# A nanobody against a WGR domain, one replacement at a time

Picture a strip of protein surface that cannot decide whether it is oily or polar. Its middle is strand, lined with leucine, valine and isoleucine, which favor hydrophobic company. Around that lie serines, threonines and asparagines, which offer hydrogen bonds, along with an arginine and a glutamate that carry opposite charges. A binder that is greasy everywhere leaves the polar groups unsatisfied, and one that is polar everywhere wastes the oily middle.

The surface belonged to a WGR domain-containing protein from Cyanobacteriota. The binder was a nanobody, a single antibody domain that reaches its target mainly through three loops, CDR1, CDR2 and CDR3. Numbering simply counts along each chain as shown, not by an antibody scheme.

Target, WGR domain: MTSYTISQNSSQLYKNYLIVTRFARAWWWATVIDPSGIELTQGIFCHAEGQSSPREAIERAQRDIDTFDRHQGFYSSGH

Starting nanobody: DVQLQASGGGSVQAGGSLRLSCVASQNISSFLYMGWYRQVPGSQRERVALIGQDASLLAGSVEGRFTISRDNAKNSIYLQMNNLKPEDSAVYYCRAVSDDEYWGQGTQVTVSS

Predicted complex (target, then binder):
């Protein structure tokens, strides 16, 4: 099987969110786009540390999405 | 430096079809994702469809009627719009995202009943 994730970005749909991975500054990161097309960059989606693999970055994003969906009324969308 | 050129808009009767195209000035595999947005005067721009390397996301209001696709060899993405309704009338914009975001000029879609 050919590994295609070593040098390229990948994407995955999870609970109607789009998760896009990238390798940057020696670590793997995930960008989460909500169903309305808005990048979620604040609160639980804001991470100071990257991940050692694209799978770990995706799994963290999935957990963030699960938490966000459970607590939608508790997060501010302000400036 | 990055340029996106959208085309394919026009006027059609309800129930008709249109195909929008967006050509990028660079290899589209270098973007994190691309997509189509639309705007009706007096409203905010809304997402219609996004496409990454391996997955896509459609707005619920167009699911089953619109299809987004990509052709890396042509540096293009497409929006196939079927069973068009008057509420689909808008200016459609192509967007590409990397470290920055880039927008194409809009293409008008008008659906008459």

On the target, the oily middle was L13, L18, V20 and I33. The polar surroundings included N9, S10, S11, T21 and T31, with R22 and E39 supplying the charges and P35, S36 and G37 forming a nearby loop.

Structures and binding effects alike were computed, and no experiment stands behind any of them. The starting nanobody had no placement on the target that the model could be trusted on, so its contacts were unknown. It was the first incumbent, and each trial was compared with the incumbent of the moment.

## Trial 1: Q53T and D54L

Two neighbors in the binder's CDR2 changed together. Q53, polar and uncharged, became threonine, and D54, an acid, became leucine. What either old residue touched could not be said.

Binding after Q53T and D54L was predicted to be weaker, and the starting design remained the incumbent. The variant had no reliable placement either, so the contacts offered no explanation, and the pair could not be separated. On chemistry alone, D54L traded a charge for an oily side chain.

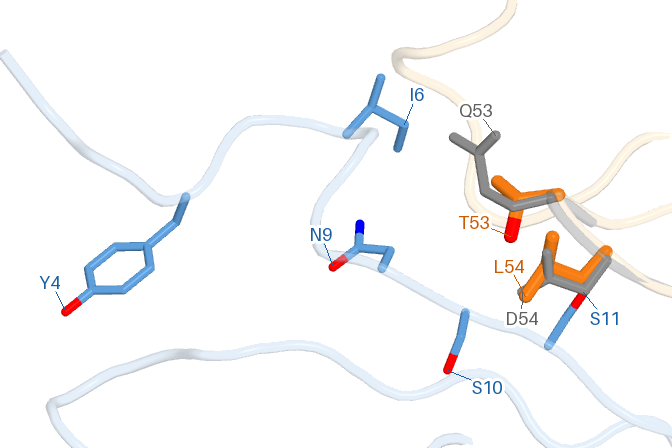
Q53T and D54L in close-up, with the old side chains in gray, the new ones in orange and target residues N9, S10 and S11 among those in blue. In every panel, a dashed line is a polar contact in that particular model; the description keeps to bonds found in a majority of the models.

## Trial 2: L57W

L57 sits further along CDR2. Here leucine gave way to tryptophan, which is also largely hydrophobic but much larger and aromatic. Again, the old residue's contacts were not known.

Relative to the incumbent, L57W was predicted to leave the association with the target about the same. It was not adopted. With no dependable placement before or after, there was nothing at the interface to interpret.

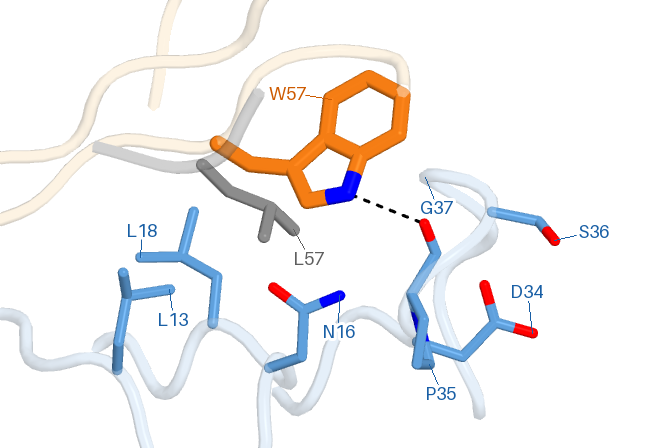
L57W in close-up, with target residues L13, L18 and P35 among those drawn.

## Trial 3: L32Q

L32 lies in CDR1. The replacement exchanged its oily side chain for glutamine, similar in length but able to form hydrogen bonds. This too began without a trusted view of what the leucine touched.

Introducing L32Q into the binder was predicted to raise its affinity for the target. L32Q was carried forward, and the design containing it became the incumbent. Now Q32 had a clear position: it lay against the target's V20 and R22 and formed a hydrogen bond with T31. A likely reason is that glutamine could satisfy a polar threonine while still covering the neighboring surface, which leucine could not do.

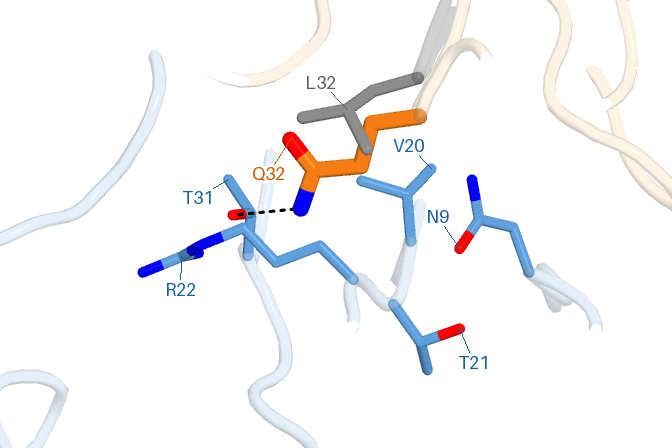
L32Q in close-up, with target residues V20, R22 and T31 among those drawn.

## Trial 4: L57Y

With L32Q in place, the binder's L57 could be seen resting against the target's L13, L18 and P35, an oily side chain among oily neighbors. The replacement was tyrosine, an aromatic ring with a polar hydroxyl.

Given L57Y, the variant was expected to fall far short of the incumbent in binding the target, and it was dropped. No dependable contact remained at position 57. The hydroxyl may have been unwelcome against so hydrophobic a patch. Tryptophan's neutral result here came from a design without a trusted placement, so it neither supports nor overturns that idea.

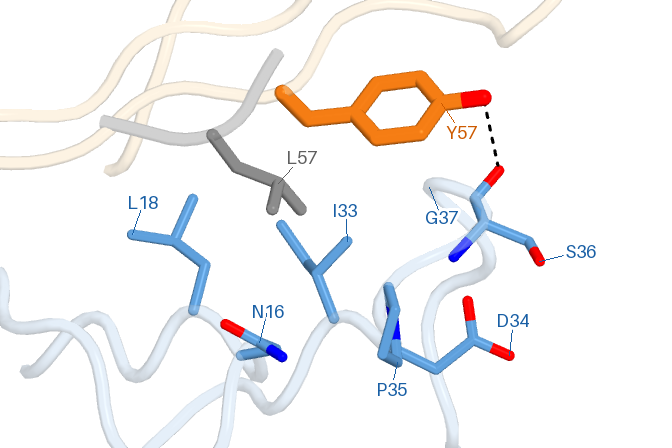
L57Y in close-up, with target residues L18, I33 and P35 among those drawn.

## Trial 5: S98D and D99G

Next came two adjacent residues in CDR3. S98 had no steady contact with the target, and D99 only grazed R22. Serine became aspartate and aspartate became glycine, so the negative charge in effect moved one place along the chain.

Binding after S98D and D99G was predicted to be stronger. Both replacements were kept, joining L32Q in the new incumbent. The backbone of D98 now formed a hydrogen bond with the target's R22, while G99 still made only light contact there. Elsewhere, Q53 no longer lay against S10, nor L57 against P35. An acid near an arginine is favorable in charge, which may have helped, but the recorded bond came from the backbone, and the two replacements were not tested apart.

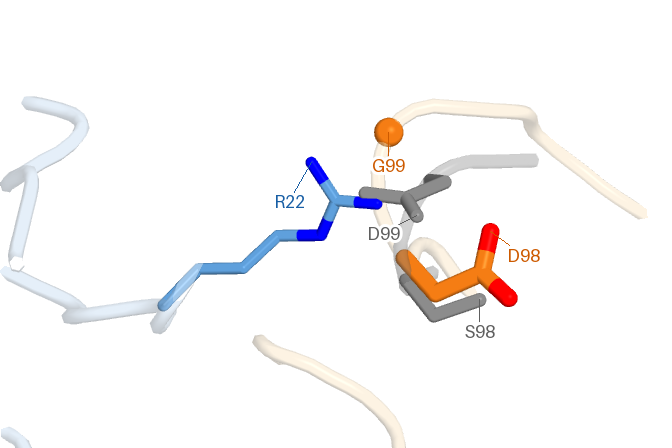
S98D and D99G in close-up, with target residue R22 drawn.

## Trial 6: F31R and L50Y

This trial joined two loops. In CDR1, F31 used its backbone to hydrogen-bond with N9. In CDR2, L50 rested against L18 and I33. Arginine replaced the phenylalanine, and tyrosine replaced the leucine.

Relative to the incumbent, F31R with L50Y was predicted to weaken the association with the target severely. Neither was kept. Both positions lost their dependable contacts. L50Y put a polar hydroxyl where an oily side chain had met oily neighbors, a plausible cost, though F31R may have done as much harm or more.

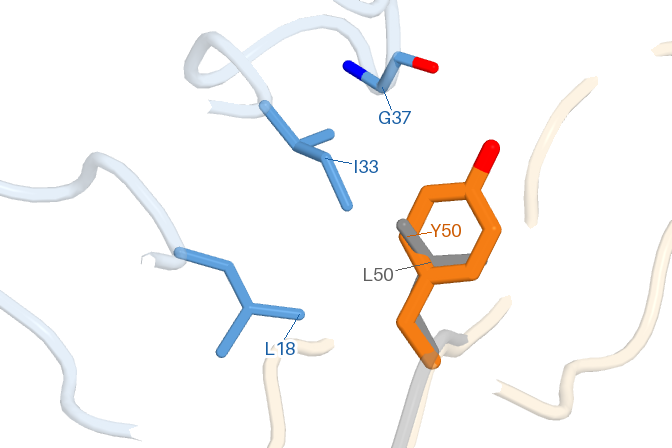
L50Y in close-up, the variant laid onto the earlier design's pose, with target residues L18, I33 and G37 drawn.

## Trial 7: Q53A

Q53 returned, this time alone. Its side chain lay against the target's N9, and its backbone formed a hydrogen bond with S11. Alanine cut the side chain down to a single methyl group.

Introducing Q53A into the binder was predicted to keep its affinity for the target about the same, and the incumbent stood. A53 shifted its contact from N9 to S10, and the backbone bond to S11 survived. That bond does not need the glutamine side chain, which probably explains why so little changed.

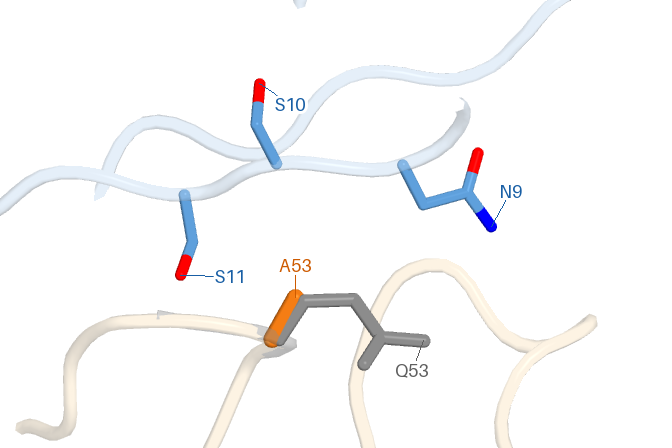
Q53A in close-up, with target residues N9, S10 and S11 drawn.

## Trial 8: S56A

S56, also in CDR2, lightly brushed L13 and L18. Alanine removed its hydroxyl and left almost everything else alone.

Given S56A, the variant was expected to roughly equal the incumbent in binding the target. The serine stayed. The same faint contacts with L13 and L18 were present afterward. The hydroxyl had no recorded partner, so its loss probably cost little.

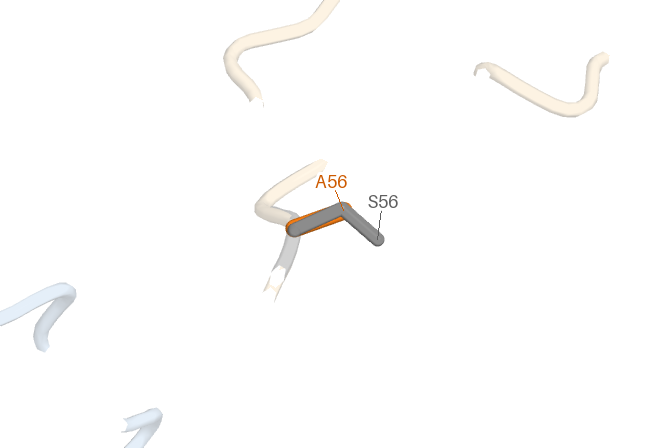
S56A in close-up, where no target residue is close enough to be drawn.

## Trial 9: G52A

G52 in CDR2 has no side chain beyond a hydrogen, and it just touched the target's S11. Alanine added one methyl group.

Binding after G52A was predicted to be weaker, so the glycine was retained. A52 made slight contact with S11, L18 and V20, and L57 regained P35. Against that, the F31 backbone bond to N9 disappeared, as did Q32's contact with T21 and Q53's with N9. Even a methyl group may have been too bulky here, costing more at the neighbors than it gained locally.

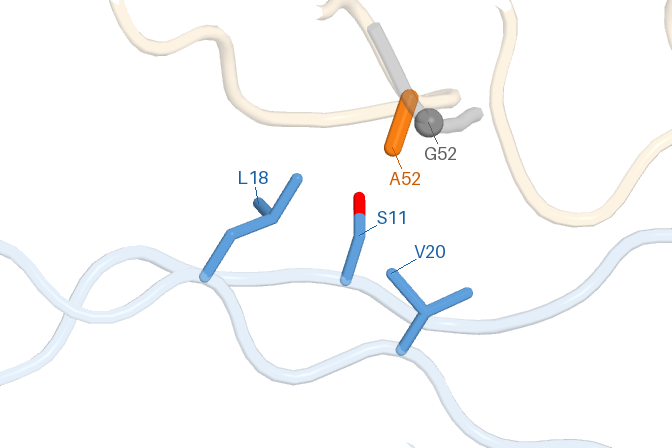
G52A in close-up, with target residues S11, L18 and V20 drawn.

## Trial 10: Q32L

Here the earlier CDR1 replacement was reversed, in a design that now also carried S98D and D99G. Q32 lay against V20, T21 and R22 and hydrogen-bonded with T31. Leucine took its place.

Relative to the incumbent, Q32L was predicted to weaken the association with the target greatly. Glutamine stayed. L32 still covered V20 and R22, but its contact with T21 and the hydrogen bond to T31 were gone, as was F31's backbone bond to N9. Since some packing survived, the missing polar interaction is the likelier cause.

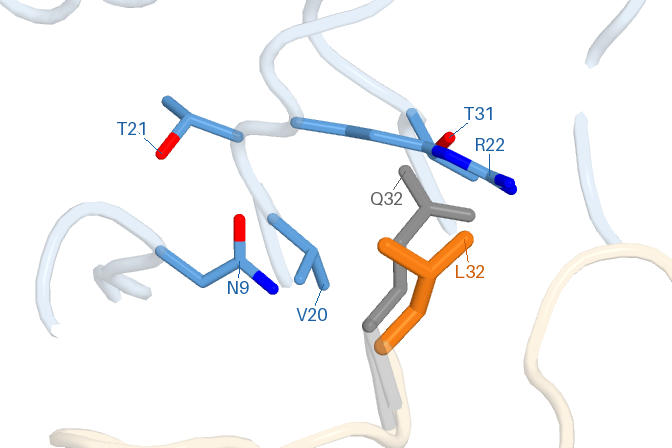
Q32L in close-up, with target residues V20, R22 and T31 among those drawn.

## Trial 11: L50F and L57F

Two CDR2 leucines became phenylalanines together. L50 had rested on L18 and I33, and L57 on L13 and L18.

Introducing L50F and L57F into the binder was predicted to lower its affinity for the target sharply, and both leucines were restored. Neither phenylalanine had a dependable contact. Phenylalanine is hydrophobic too, so oiliness alone was evidently not enough; two bulky rings may have crowded the site. Which one mattered more was left open.

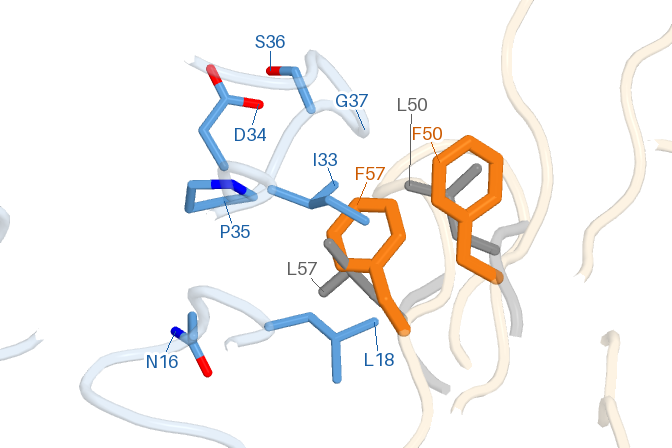
L57F and L50F in close-up, with target residues L18, I33 and P35 among those drawn.

## Trial 12: Y33H

Y33 in CDR1 did two jobs. It lay against V20, I33 and E39, and it formed a hydrogen bond with E39. Histidine offered a smaller, more polar ring.

Given Y33H, the variant was expected to fall far short of the incumbent in binding the target. Tyrosine remained. H33 had no contact that could be trusted. The smaller, more polar ring was probably a poorer partner for V20 and I33.

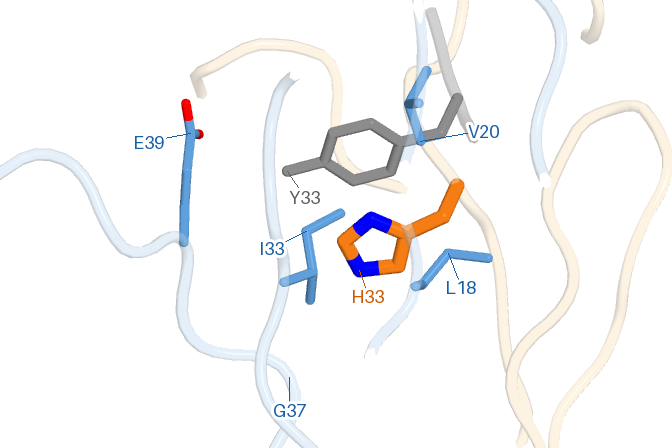
Y33H in close-up, with target residues V20, I33 and E39 among those drawn.

## Trial 13: S30D and Y33K

The same tyrosine changed again, now to lysine, along with its CDR1 neighbor S30, which had only grazed N9 and became aspartate.

Binding after S30D and Y33K was predicted to be far weaker, and both replacements were discarded. Neither new residue settled into a reliable contact. Lysine's positive charge might have seemed a match for E39, but it lacks the aromatic ring that had covered V20 and I33. S30D may have contributed as well.

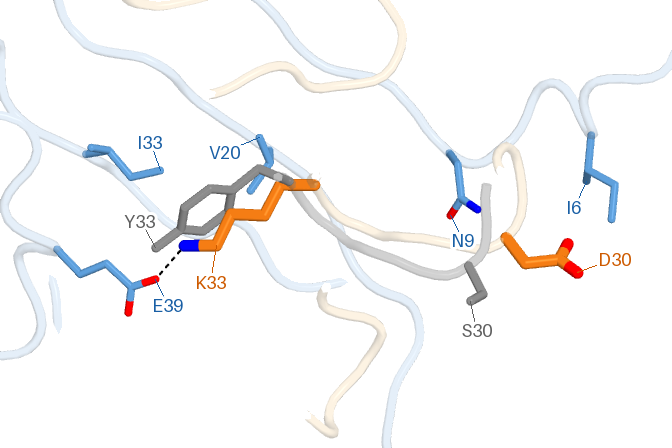
Y33K and S30D in close-up, with target residues N9, V20, I33 and E39 among those drawn.

## Trial 14: D54A

D54 in CDR2 met the target's S11 twice: its backbone formed one hydrogen bond with S11, and its side chain formed another with the backbone of S11. Alanine removed the acid and left the rest.

Relative to the incumbent, D54A was predicted to weaken the association with the target, so the aspartate was kept. The backbone bond to S11 persisted, but the side-chain bond was gone. L57 regained P35, which evidently did not make up the difference. Losing the acid's hydrogen bond is the simplest explanation.

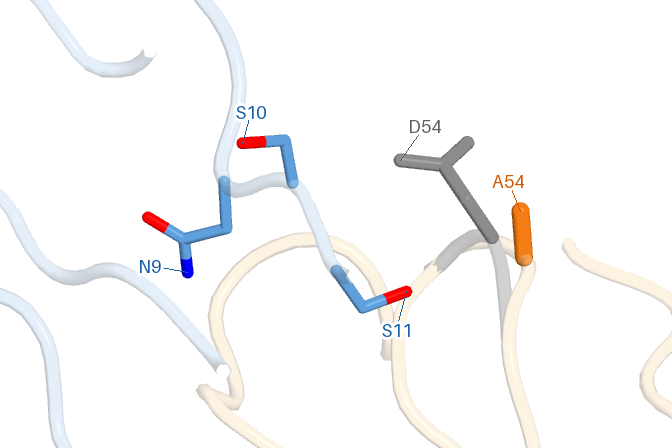
D54A in close-up, with target residues N9, S10 and S11 drawn.

## Trial 15: D54Q and R95N

D54, with its two bonds to S11, now became glutamine. In CDR3, R95, which lightly touched E39, became asparagine. Each replacement swapped a charged side chain for a neutral polar one.

Introducing D54Q and R95N into the binder was predicted to lower its affinity for the target by a wide margin. Neither went forward. No dependable contact was left at either position. Asparagine gave up a positive charge near the acidic E39, and glutamine gave up the acid at 54, but their shares of the loss could not be told apart.

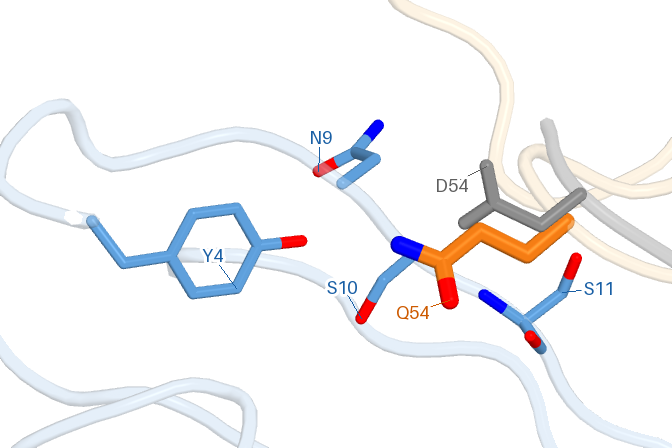
D54Q in close-up, the variant laid onto the earlier design's pose, with target residues N9, S10 and S11 among those drawn.

## Trial 16: L57M

L57 lay against the target's L13 and L18. Methionine replaced it, another hydrophobic side chain, unbranched and without a ring.

Given L57M, the variant was expected to surpass the incumbent in binding the target. L57M was kept alongside L32Q, S98D and D99G. M57 rested on the same two leucines, L13 and L18. Staying hydrophobic suits that patch, but the contacts do not show why methionine did better than leucine.

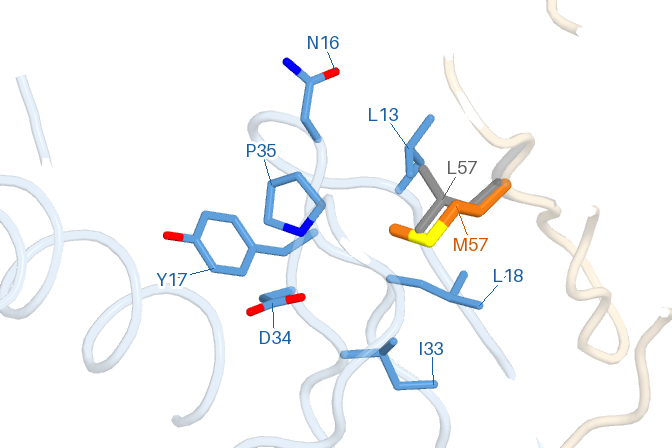
L57M in close-up, with target residues L13, L18 and P35 among those drawn.

## Trial 17: Q32L

The CDR1 reversal came around again, now with M57 present. Q32 still lay against V20, T21 and R22 and still hydrogen-bonded with T31. Leucine replaced it once more.

Binding after Q32L was predicted to be far weaker, and glutamine held its place. L32 kept only its contact with R22, and the D98 backbone bond to R22 vanished too. As before, an oily side chain could not replace the hydrogen bond to T31, the probable main loss.

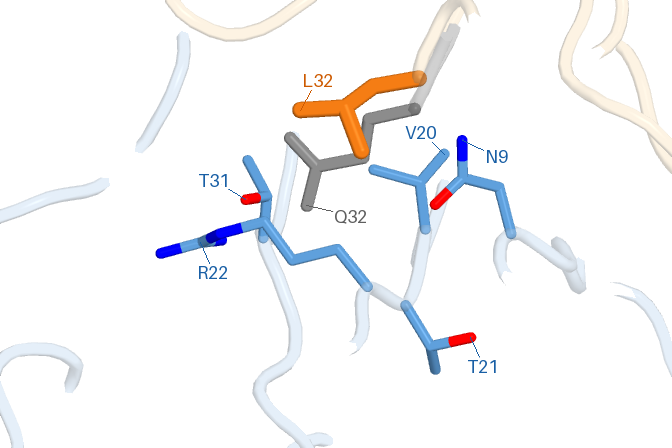
Q32L in close-up, with target residues V20, R22 and T31 among those drawn.

## The design that came through

The overall best was the last incumbent, the starting nanobody with L32Q, L57M, S98D and D99G. It was predicted to bind far better than the start, and confidence in its modelled interface was moderate.

Final nanobody: DVQLQASGGGSVQAGGSLRLSCVASQNISSFQYMGWYRQVPGSQRERVALIGQDASMLAGSVEGRFTISRDNAKNSIYLQMNNLKPEDSAVYYCRAVDGDEYWGQGTQVTVSS

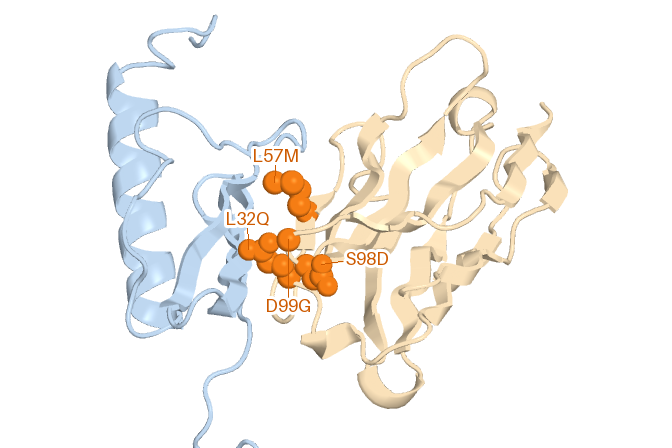
The whole final complex, with the target in pale blue, the binder in pale orange and the side chains that differ from the start as orange spheres.

## What this target wants from a binder

The predictions favored a binder that matched the mixed surface piece by piece. At position 32, they favored glutamine, which covered V20, T21 and R22 while hydrogen-bonding with T31; leucine was predicted to be much worse both times it returned. At 33, they favored tyrosine, with a ring for V20 and I33 and a hydrogen bond for E39. Histidine failed there on its own, and lysine failed in company with S30D.

Over the oily middle, they favored hydrophobic side chains without rings: leucine at 50, against L18 and I33, and methionine at 57, against L13 and L18. Tyrosine at 57 was the clearest warning. The case against aromatics at 50 is less certain, because both were tested alongside other replacements.

Around S11, they favored keeping the acid at 54 for its side-chain hydrogen bond, and glycine at 52, where even a methyl group was predicted to hurt. A55 also met S11 through its backbone, though it was never varied. Positions 53 and 56 tolerated alanine, so they look like places with some freedom.

At the edges, aspartate at 98 with glycine at 99 was favored as a pair, with a backbone bond to R22. The unvaried framework residue R47 hydrogen-bonded with the backbone of P35 and lay against S36 and G37, a reason to leave it alone. The things to avoid, as far as these predictions go, were grease opposite T31, a polar ring over the leucines, and the loss of the acid beside S11.